User: The target is a bacterial HEPN domain-containing protein: MQIYCKGMARIRDRTTGLIYEIESHELDWDTVGGDERQMGPELHYEASIEHPELGMLTWSLWEYPQGVENCHQTNISNHELIEDFDYGLEHVPEPDLWADYTLPKNPFAIFMDSYHHTGDLLADFGGNDGDHLLNRMIFSQQITALESYLGDTLRKAVLADKAAMTRLMTKDQELSKERFSLADIAKTPDIVENKIRDYLRSILYHNLPQVNFLYSAALQVGILVLAQDKAGLLKAILLRHDCVHRNGFDKDGEKLTIFTKDYVQGIADLIKNFVEAVEKQLRTRVGEA

The starting design is an 80-residue minibinder: GKKKSKSRRLRRMLKDNKDFQKQERKLRKALWQFERDYIRIYASQGLNNKEVFRKIRRWFNELFREVLKELIEKFAKKLS

The two are predicted to dock like this:
């Protein structure tokens, strides 16, 4: 089972016109015939699912030396396959097929999903050694999820609050230096919001002192005080750099062995507690706005 | 070649192992969730470039192969 099937299939019931989604992980792939030469292709895979509304659905894949050919074999179908899975080839989905991956309206929910899913993944499939690839990738994603939460949450809160925008423009050294002509404003009525949006997107959200200033200035919320272990969090951010840019080696060429299950889970818990504390403070603020 | 034939035989033997099949399905689900979360996190940063999505897909394909290899080796020792 070397084929990695990804994404969702969308199937229309031709009778009702209703569209149903099936996630790739719901399928149990099986090798049909088990012989490398059966029916021409080197390998033949089949997956089936009994759908409560659509009945039996079957996928059939033929692996050639150069690729995979998909052949959906649902006979005399009342179904229309509108969108199929990604079978892990060099095929790149069109951007509009990534609608489920669009910017979330709730950055906290995206963070918490990542926290729970990676916790389960680490527990079930994490390596025992502190240099295990999956453990390092889970660790790196927890730091990136924190950055995205802080950035998306700040932008959303600031751009929805004229007072917050004014406080930020007044207190931030870079934004306070900006000047616009009447012609600039006439040409681009949203120029102020666009400038703030672009500025906030340029920030490195692992730079927690700078991010703390932005939250304090714009939203009147100090976030660094909410970190239970600031030193541990800052060290983790530094280690993330070596995870990604040095392939798990430190600047002296020593292989990092710190990424045990316990360490990675401990950092994930530290980050989760920090994110929950920030979210709680911001929900109190929204109630006043 | 001959190495590919041995790998296919091992895959066939493990395919009939109920415990291995259960773990493989669990791994596929967990890695799909991880990839989906990863893409959502990066999409929130405005990353809707086709080249970026291709790199992410390739990276997770490689990750799956590495973790699956470990799972296969674990079960192969049980069969010996």
């Amino acid at each position: 089972m070397q084929i990695y099937c990804k994404g969702m299939a969308r199937i229309r019931d031709r009778t009702t016109g209703l569209i149903y989604e099936i996630e790739s992980h719901e399928l149990d792939w099986d090798t049909v015939g088990g012989d490398e030469r059966q029916m021409g292709p080197e390998l033949h895979y089949e997956a089936s699912i009994e759908h409560p509304e659509l009945g039996m659905l079957t996928w059939s894949l033929w692996e050639y030396p150069q690729g995979v050919e998909n052949c959906h074999q649902t006979n005399i179908s009342n179904h229309e396959l509108i969108e199929d899975f990604d079978y892990g080839l060099e095929h790149v989905p069109e951007p509009d097929l990534w609608a489920d991956y669009t910017l979330p309206k709730n950055p906290f929910a995206i963070f918490m999903d990542s926290y729970h899913h990676t916790g389960d993944l680490l527990a079930d499939f994490g390596g025992n050694d502190g240099d295990h690839l999956l453990n390092r990738m889970i660790f790196s994603q927890q730091i990136t999820a924190l950055e995205s939460y802080l950035g998306d949450t700040l932008r959303k809160a600031v751009l929805a609050d004229k007072a917050a925008m004014t406080r930020l423009m007044t207190k931030d050294q870079e934004l306070s230096k900006e000047r616009f002509s009447l012609a600039d404003i006439a040409k681009t009525p949203d120029i102020v919001e666009n400038k703030i949006r672009d500025y906030l997107r340029s920030i490195l959200y692992h730079n927690l002192p700078q991010v703390n200033f932005l939250y304090s200035a714009a939203l009147q919320v100090g976030i660094l005080v909410l970190a239970q272990d600031k030193a541990g969090l800052l060290k983790a951010i530094l280690l993330r750099h070596d995870c990604v840019h040095r392939n798990g080696f430190d600047k002296d060429g020593e292989k990092l062995t710190i990424f045990t299950k316990d360490y990675v889970q401990g950092i994930a818990d530290l980050i989760k507690n920090f994110v929950e504390a920030v979210e709680k403070q911001l929900r109190t603020r929204v109630g006043e706005a | 070649g001959k190495k590919k034939s041995k790998s296919r035989r091992l895959r066939r033997m493990l395919k009939d192992n109920k415990d291995f099949q259960k773990q493989e399905r669990k791994l596929r689900k967990a890695l799909w969730q991880f990839e989906r979360d990863y893409i959502r996190i990066y999409a929130s940063q405005g990353l809707n470039n086709k080249e970026v999505f291709r790199k992410i897909r390739r990276w997770f394909n490689e990750l799956f192969r590495e973790v699956l290899k470990e799972l296969i080796e674990k079960f192969a020792k049980k069969l010996s």

Where does it sit?

Model: The binder's second and third helices lie against a mostly helical surface, including target Leu121, Phe125, Leu134 and Met137, with charged residues and loops around it. All structures and outcomes here come from computation, without experimental testing.

User: What does R28Y+K29A do? In helix 2, Arg28 hydrogen-bonds to the backbone of target Ile3, and Lys29 rests against target His25.

Model: It comes out far behind in the prediction. Tyr28 only grazes target Met1, Ala29 has no stable partner, and the binder shifts. Losing both contacts probably loosens this end of the helix.

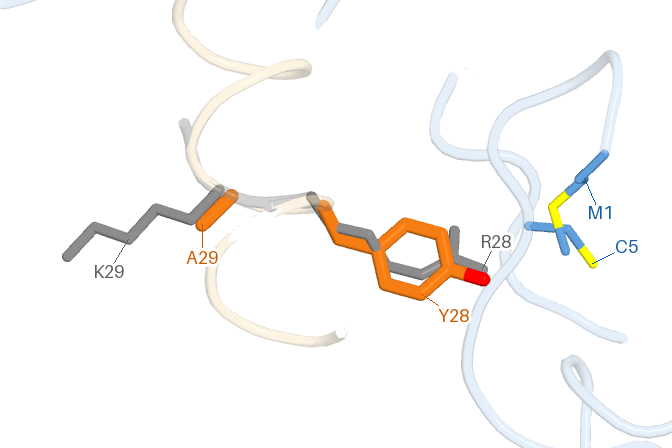
R28Y+K29A near target Met1 and Cys5, with old side chains gray, new ones orange and target residues blue. Here and below, any dashes link polar atoms that lie close in one sampled model; the description keeps to bonds found in a majority of the models.

User: And F34M+L47F? Phe34, in helix 2, packs against target Thr118, Leu121, Met137, Ile138 and Gln141; loop residue Leu47 has no stable contact.

Model: The predicted effect is strongly negative. The binder moves, Met34 misses Thr118 and Leu121, and Phe47 finds no partner. Thinner packing may contribute, but either mutation could be responsible.

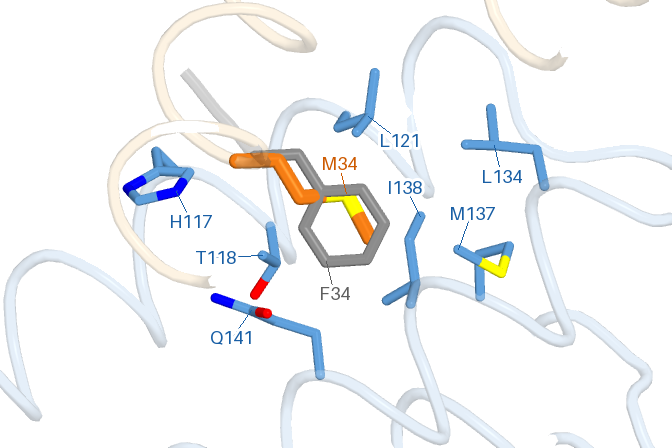
F34M among target Thr118, Leu121, Met137, Ile138 and Gln141.

User: In helix 3, Phe53 lies against target Trp98, and Asn61 brushes target Tyr4. What about F53L+N61R?

Model: The prediction is essentially unchanged, despite a shifted pose. Leu53 still meets Trp98, suggesting another hydrophobic side chain can serve, while Arg61 makes no lasting contact.

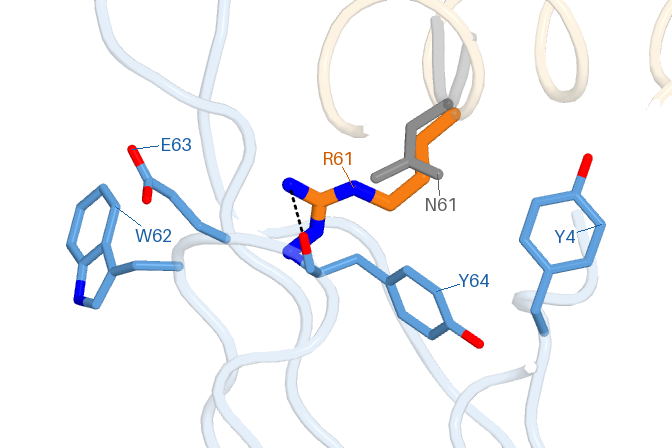
N61R near target Tyr4, Trp62, Glu63 and Tyr64.

User: How does S44A+W59Q fare? Ser44, in helix 2, hydrogen-bonds to target Asp152; Trp59, in helix 3, touches target Met137.

Model: This design comes out ahead in the prediction and becomes the parent. Ala44 lightly touches Asp152 and its surroundings, Gln59 retains Met137, and binder Glu35 gains packing against target Lys6. Alanine may stabilize the helix, but the contacts offer no clear explanation.

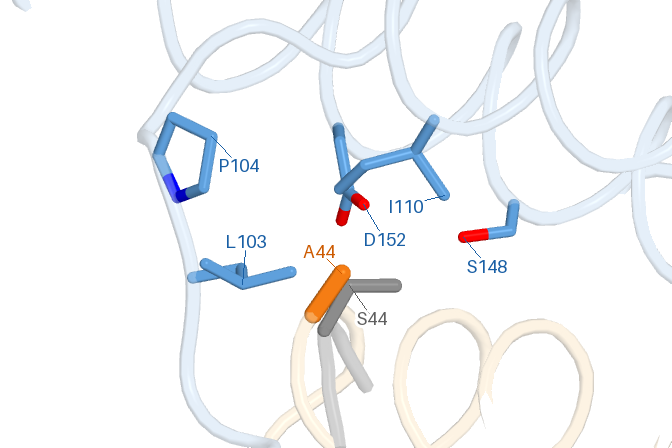
S44A near target Ile110, Ser148 and Asp152.

User: What about L27F+L63P? Leu27 meets target Phe125, and Leu63, in helix 3, meets target Leu133, Leu134 and Met137.

Model: It falls behind the parent in the prediction. Phe27 adds target Leu121, but Pro63 loses Leu134 and the pose changes. Proline lacks the backbone hydrogen-bond donor a helix needs, making it the likelier cause.

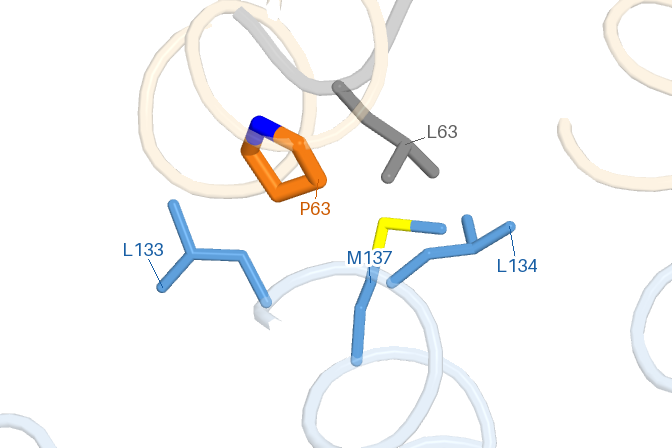
L63P beside target Leu133, Leu134 and Met137.

User: And L27A+I39Y? Both sit in helix 2, Leu27 against target Phe125 and Ile39 against target Trp98 and Tyr101.

Model: The predicted effect is neutral. Ala27 still reaches Phe125, while Tyr39 only skims Trp98. As the binder shifts, its Gln33 gains a hydrogen bond to target His117, possibly compensating.

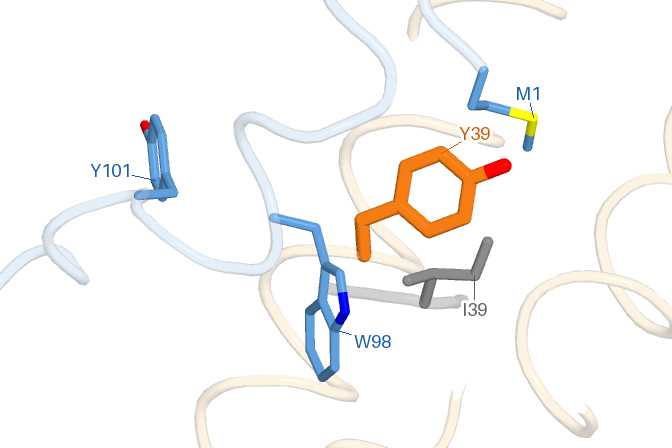
I39Y near target Trp98 and Tyr101.

User: What happens with K50R+F64R in helix 3? Lys50 contacts target Val92, and Phe64 contacts target Gln2 and Tyr4.

Model: The design is about level with the parent in the prediction. In a shifted pose, Arg50 meets target Pro95 and Arg64 hardly reaches Gln2, so that aromatic packing seems dispensable.

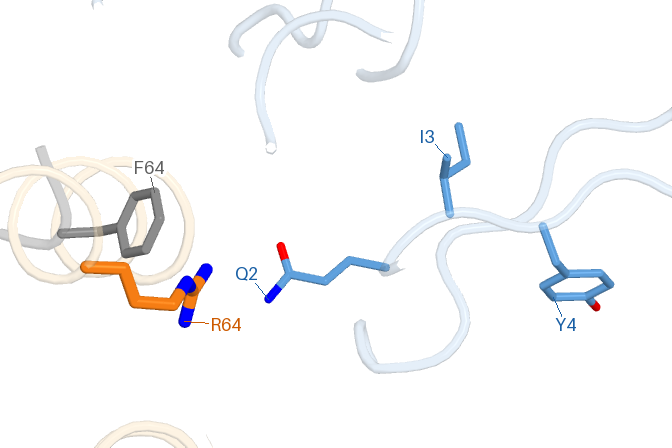
F64R near target Gln2, Ile3 and Tyr4.

User: Consider A30F+R65V. Ala30, in helix 2, grazes target Leu121 and Phe125; Arg65, in helix 3, touches target Met1.

Model: The predicted effect is heavily negative, and no reliable placement of the binder emerges. Phenylalanine may crowd a space suited to alanine, and valine favors helices less than arginine, but both explanations are guesses.

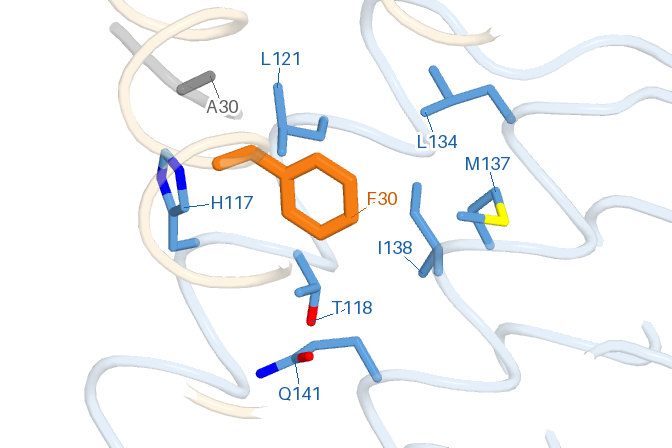
A30F with target His117, Leu121 and Met137 among the residues shown.

User: What about E35Q+D37N in helix 2? Glu35 hydrogen-bonds to target Tyr4 and pairs with target Lys6. Asp37 hydrogen-bonds to target His117, near target Ser114 and the like-charged Asp113.

Model: It comes out behind in the prediction. The binder moves, and both amides make only faint contacts. Any relief of repulsion from Asp113 is apparently outweighed by the lost salt bridge and hydrogen bonds.

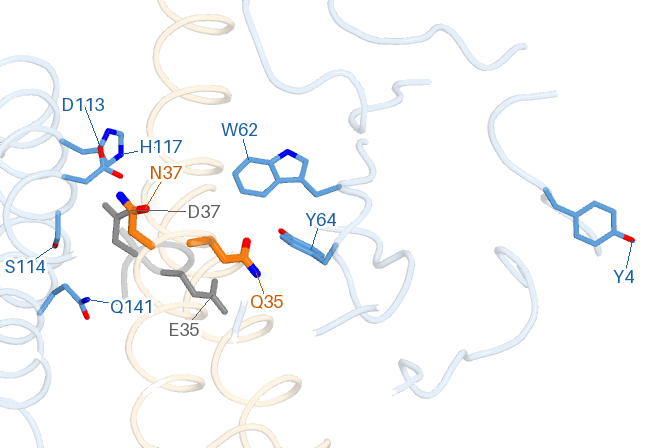
E35Q+D37N near target Tyr4, Tyr64, Asp113 and His117.

User: And R57D+R58E? These helix 3 arginines form salt bridges with target Asp86 and Glu90, respectively; Arg57 also lies against target Lys6.

Model: Here the predicted effect is negative. Both bridges vanish and the pose shifts, leaving Asp57 just brushing target His91 and Glu58 unpartnered. The acidic loop probably repels the new carboxylates.

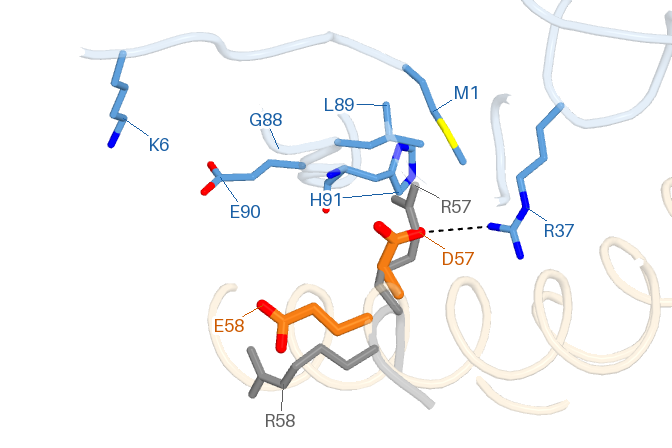
R57D+R58E near target Lys6, Glu90 and His91.

User: What does F34M+Q45L do? Phe34 fills the patch around target Leu121, Leu134 and Met137; Gln45, further along helix 2, touches target Ser148.

Model: It moves ahead in the prediction and becomes the new parent. Met34 loses Leu134 but retains Thr118 and Leu121 and gains a backbone-mediated hydrogen bond with target Gln141. Leu45 stays against Ser148, and binder Tyr42 gains target Thr144. Methionine's earlier setback involved another partner mutation and parent, so its value seems context-dependent, and neither mutation earns sole credit.

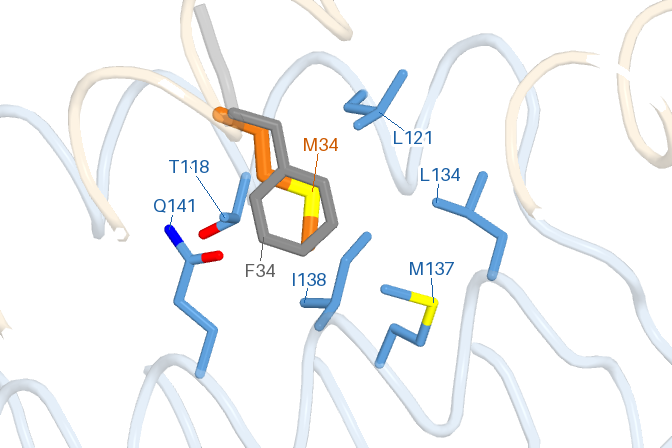
F34M among target Thr118, Leu121, Leu134, Met137 and Gln141.

User: How about Y38A+N49S? Tyr38, in helix 2, rests on target Gln141 and Thr144; loop residue Asn49 grazes target Trp98.

Model: The prediction hardly moves. Ala38 keeps a faint contact with Gln141 and Ser49 has no steady partner, suggesting neither original side chain contributes much.

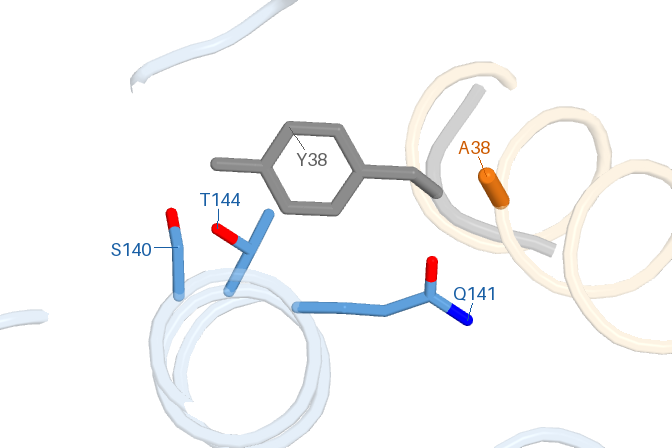
Y38A near target Ser140, Gln141 and Thr144.

User: And L31I+Y38A? Leu31, also in helix 2, contacts target Leu121, while Tyr38 covers target Gln141 and Thr144.

Model: The predicted effect is negligible. Ile31 preserves the hydrophobic contact, and Ala38 again only brushes Gln141, further evidence that the ring is optional.

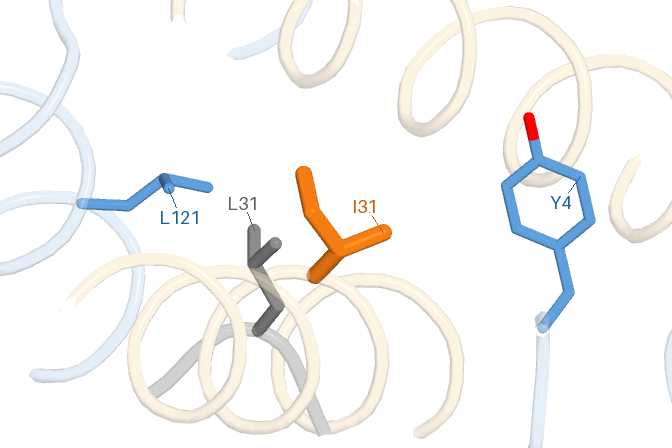
L31I near target Tyr4 and Leu121.

User: What about Q33N+R57S? Gln33, in helix 2, touches target His117. Arg57 pairs with target Asp86 and hydrogen-bonds to the target backbone at Leu89 and His91, close to positive Lys6.

Model: It ties with the parent, roughly, in the prediction. Asn33 retains His117, and Ser57 hydrogen-bonds to Lys6. That bond and reduced repulsion may offset the lost contacts, so position 57 apparently need not be positive.

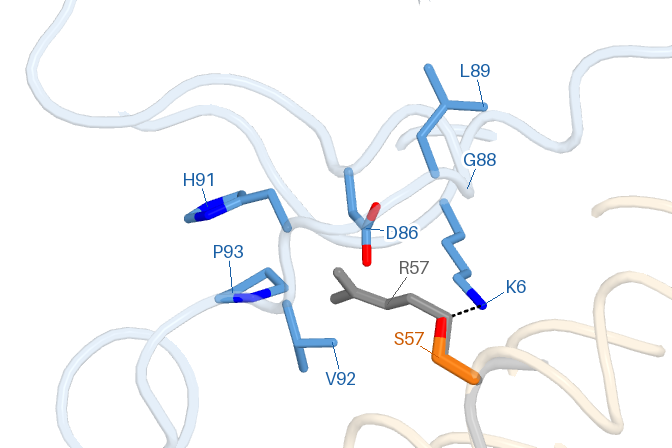
R57S near target Lys6, Asp86, Leu89 and His91.

User: And R8G+R11M in helix 1? Arg8 grazes target Leu43, and Arg11 touches target Gln2.

Model: There is little predicted difference. The pose shifts and neither replacement holds a contact, suggesting these positions are peripheral.

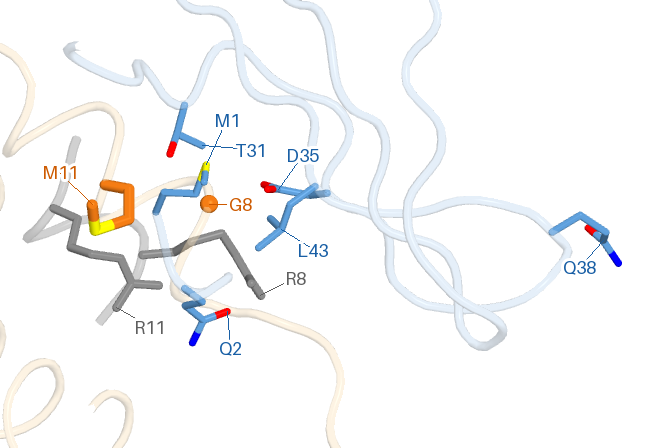
R8G+R11M near target Gln2, Asp35 and Leu43.

User: Which design is best overall?

Model: The one carrying F34M+S44A+Q45L+W59Q, which comes out ahead of the start in the prediction, with a confidently modelled interface: GKKKSKSRRLRRMLKDNKDFQKQERKLRKALWQMERDYIRIYAALGLNNKEVFRKIRRQFNELFREVLKELIEKFAKKLS

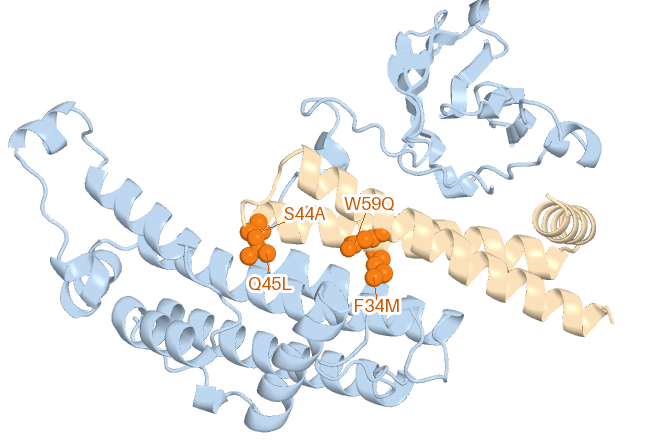
The final complex, with the target pale blue, the binder pale orange and mutated side chains as orange spheres.

User: What does this target want from a binder?

Model: The predictions favor hydrophobic side chains at binder positions 31, 34 and 63, covering target Leu121, Leu134 and Met137. Around these, they favor Arg28 and Lys29 by target Ile3 and His25, Glu35 by target Lys6, Asp37 by target His117, and Arg58 by target Glu90. The best design also has Ala44, Leu45 and Gln59, while positions 8, 11, 27 and 38 tolerate losing bulk.

They disfavor proline at 63, acids at 57 and 58, neutralizing 35 and 37 together, and possibly large residues at 30. Because the mutations come in pairs, each single-position preference remains an inference.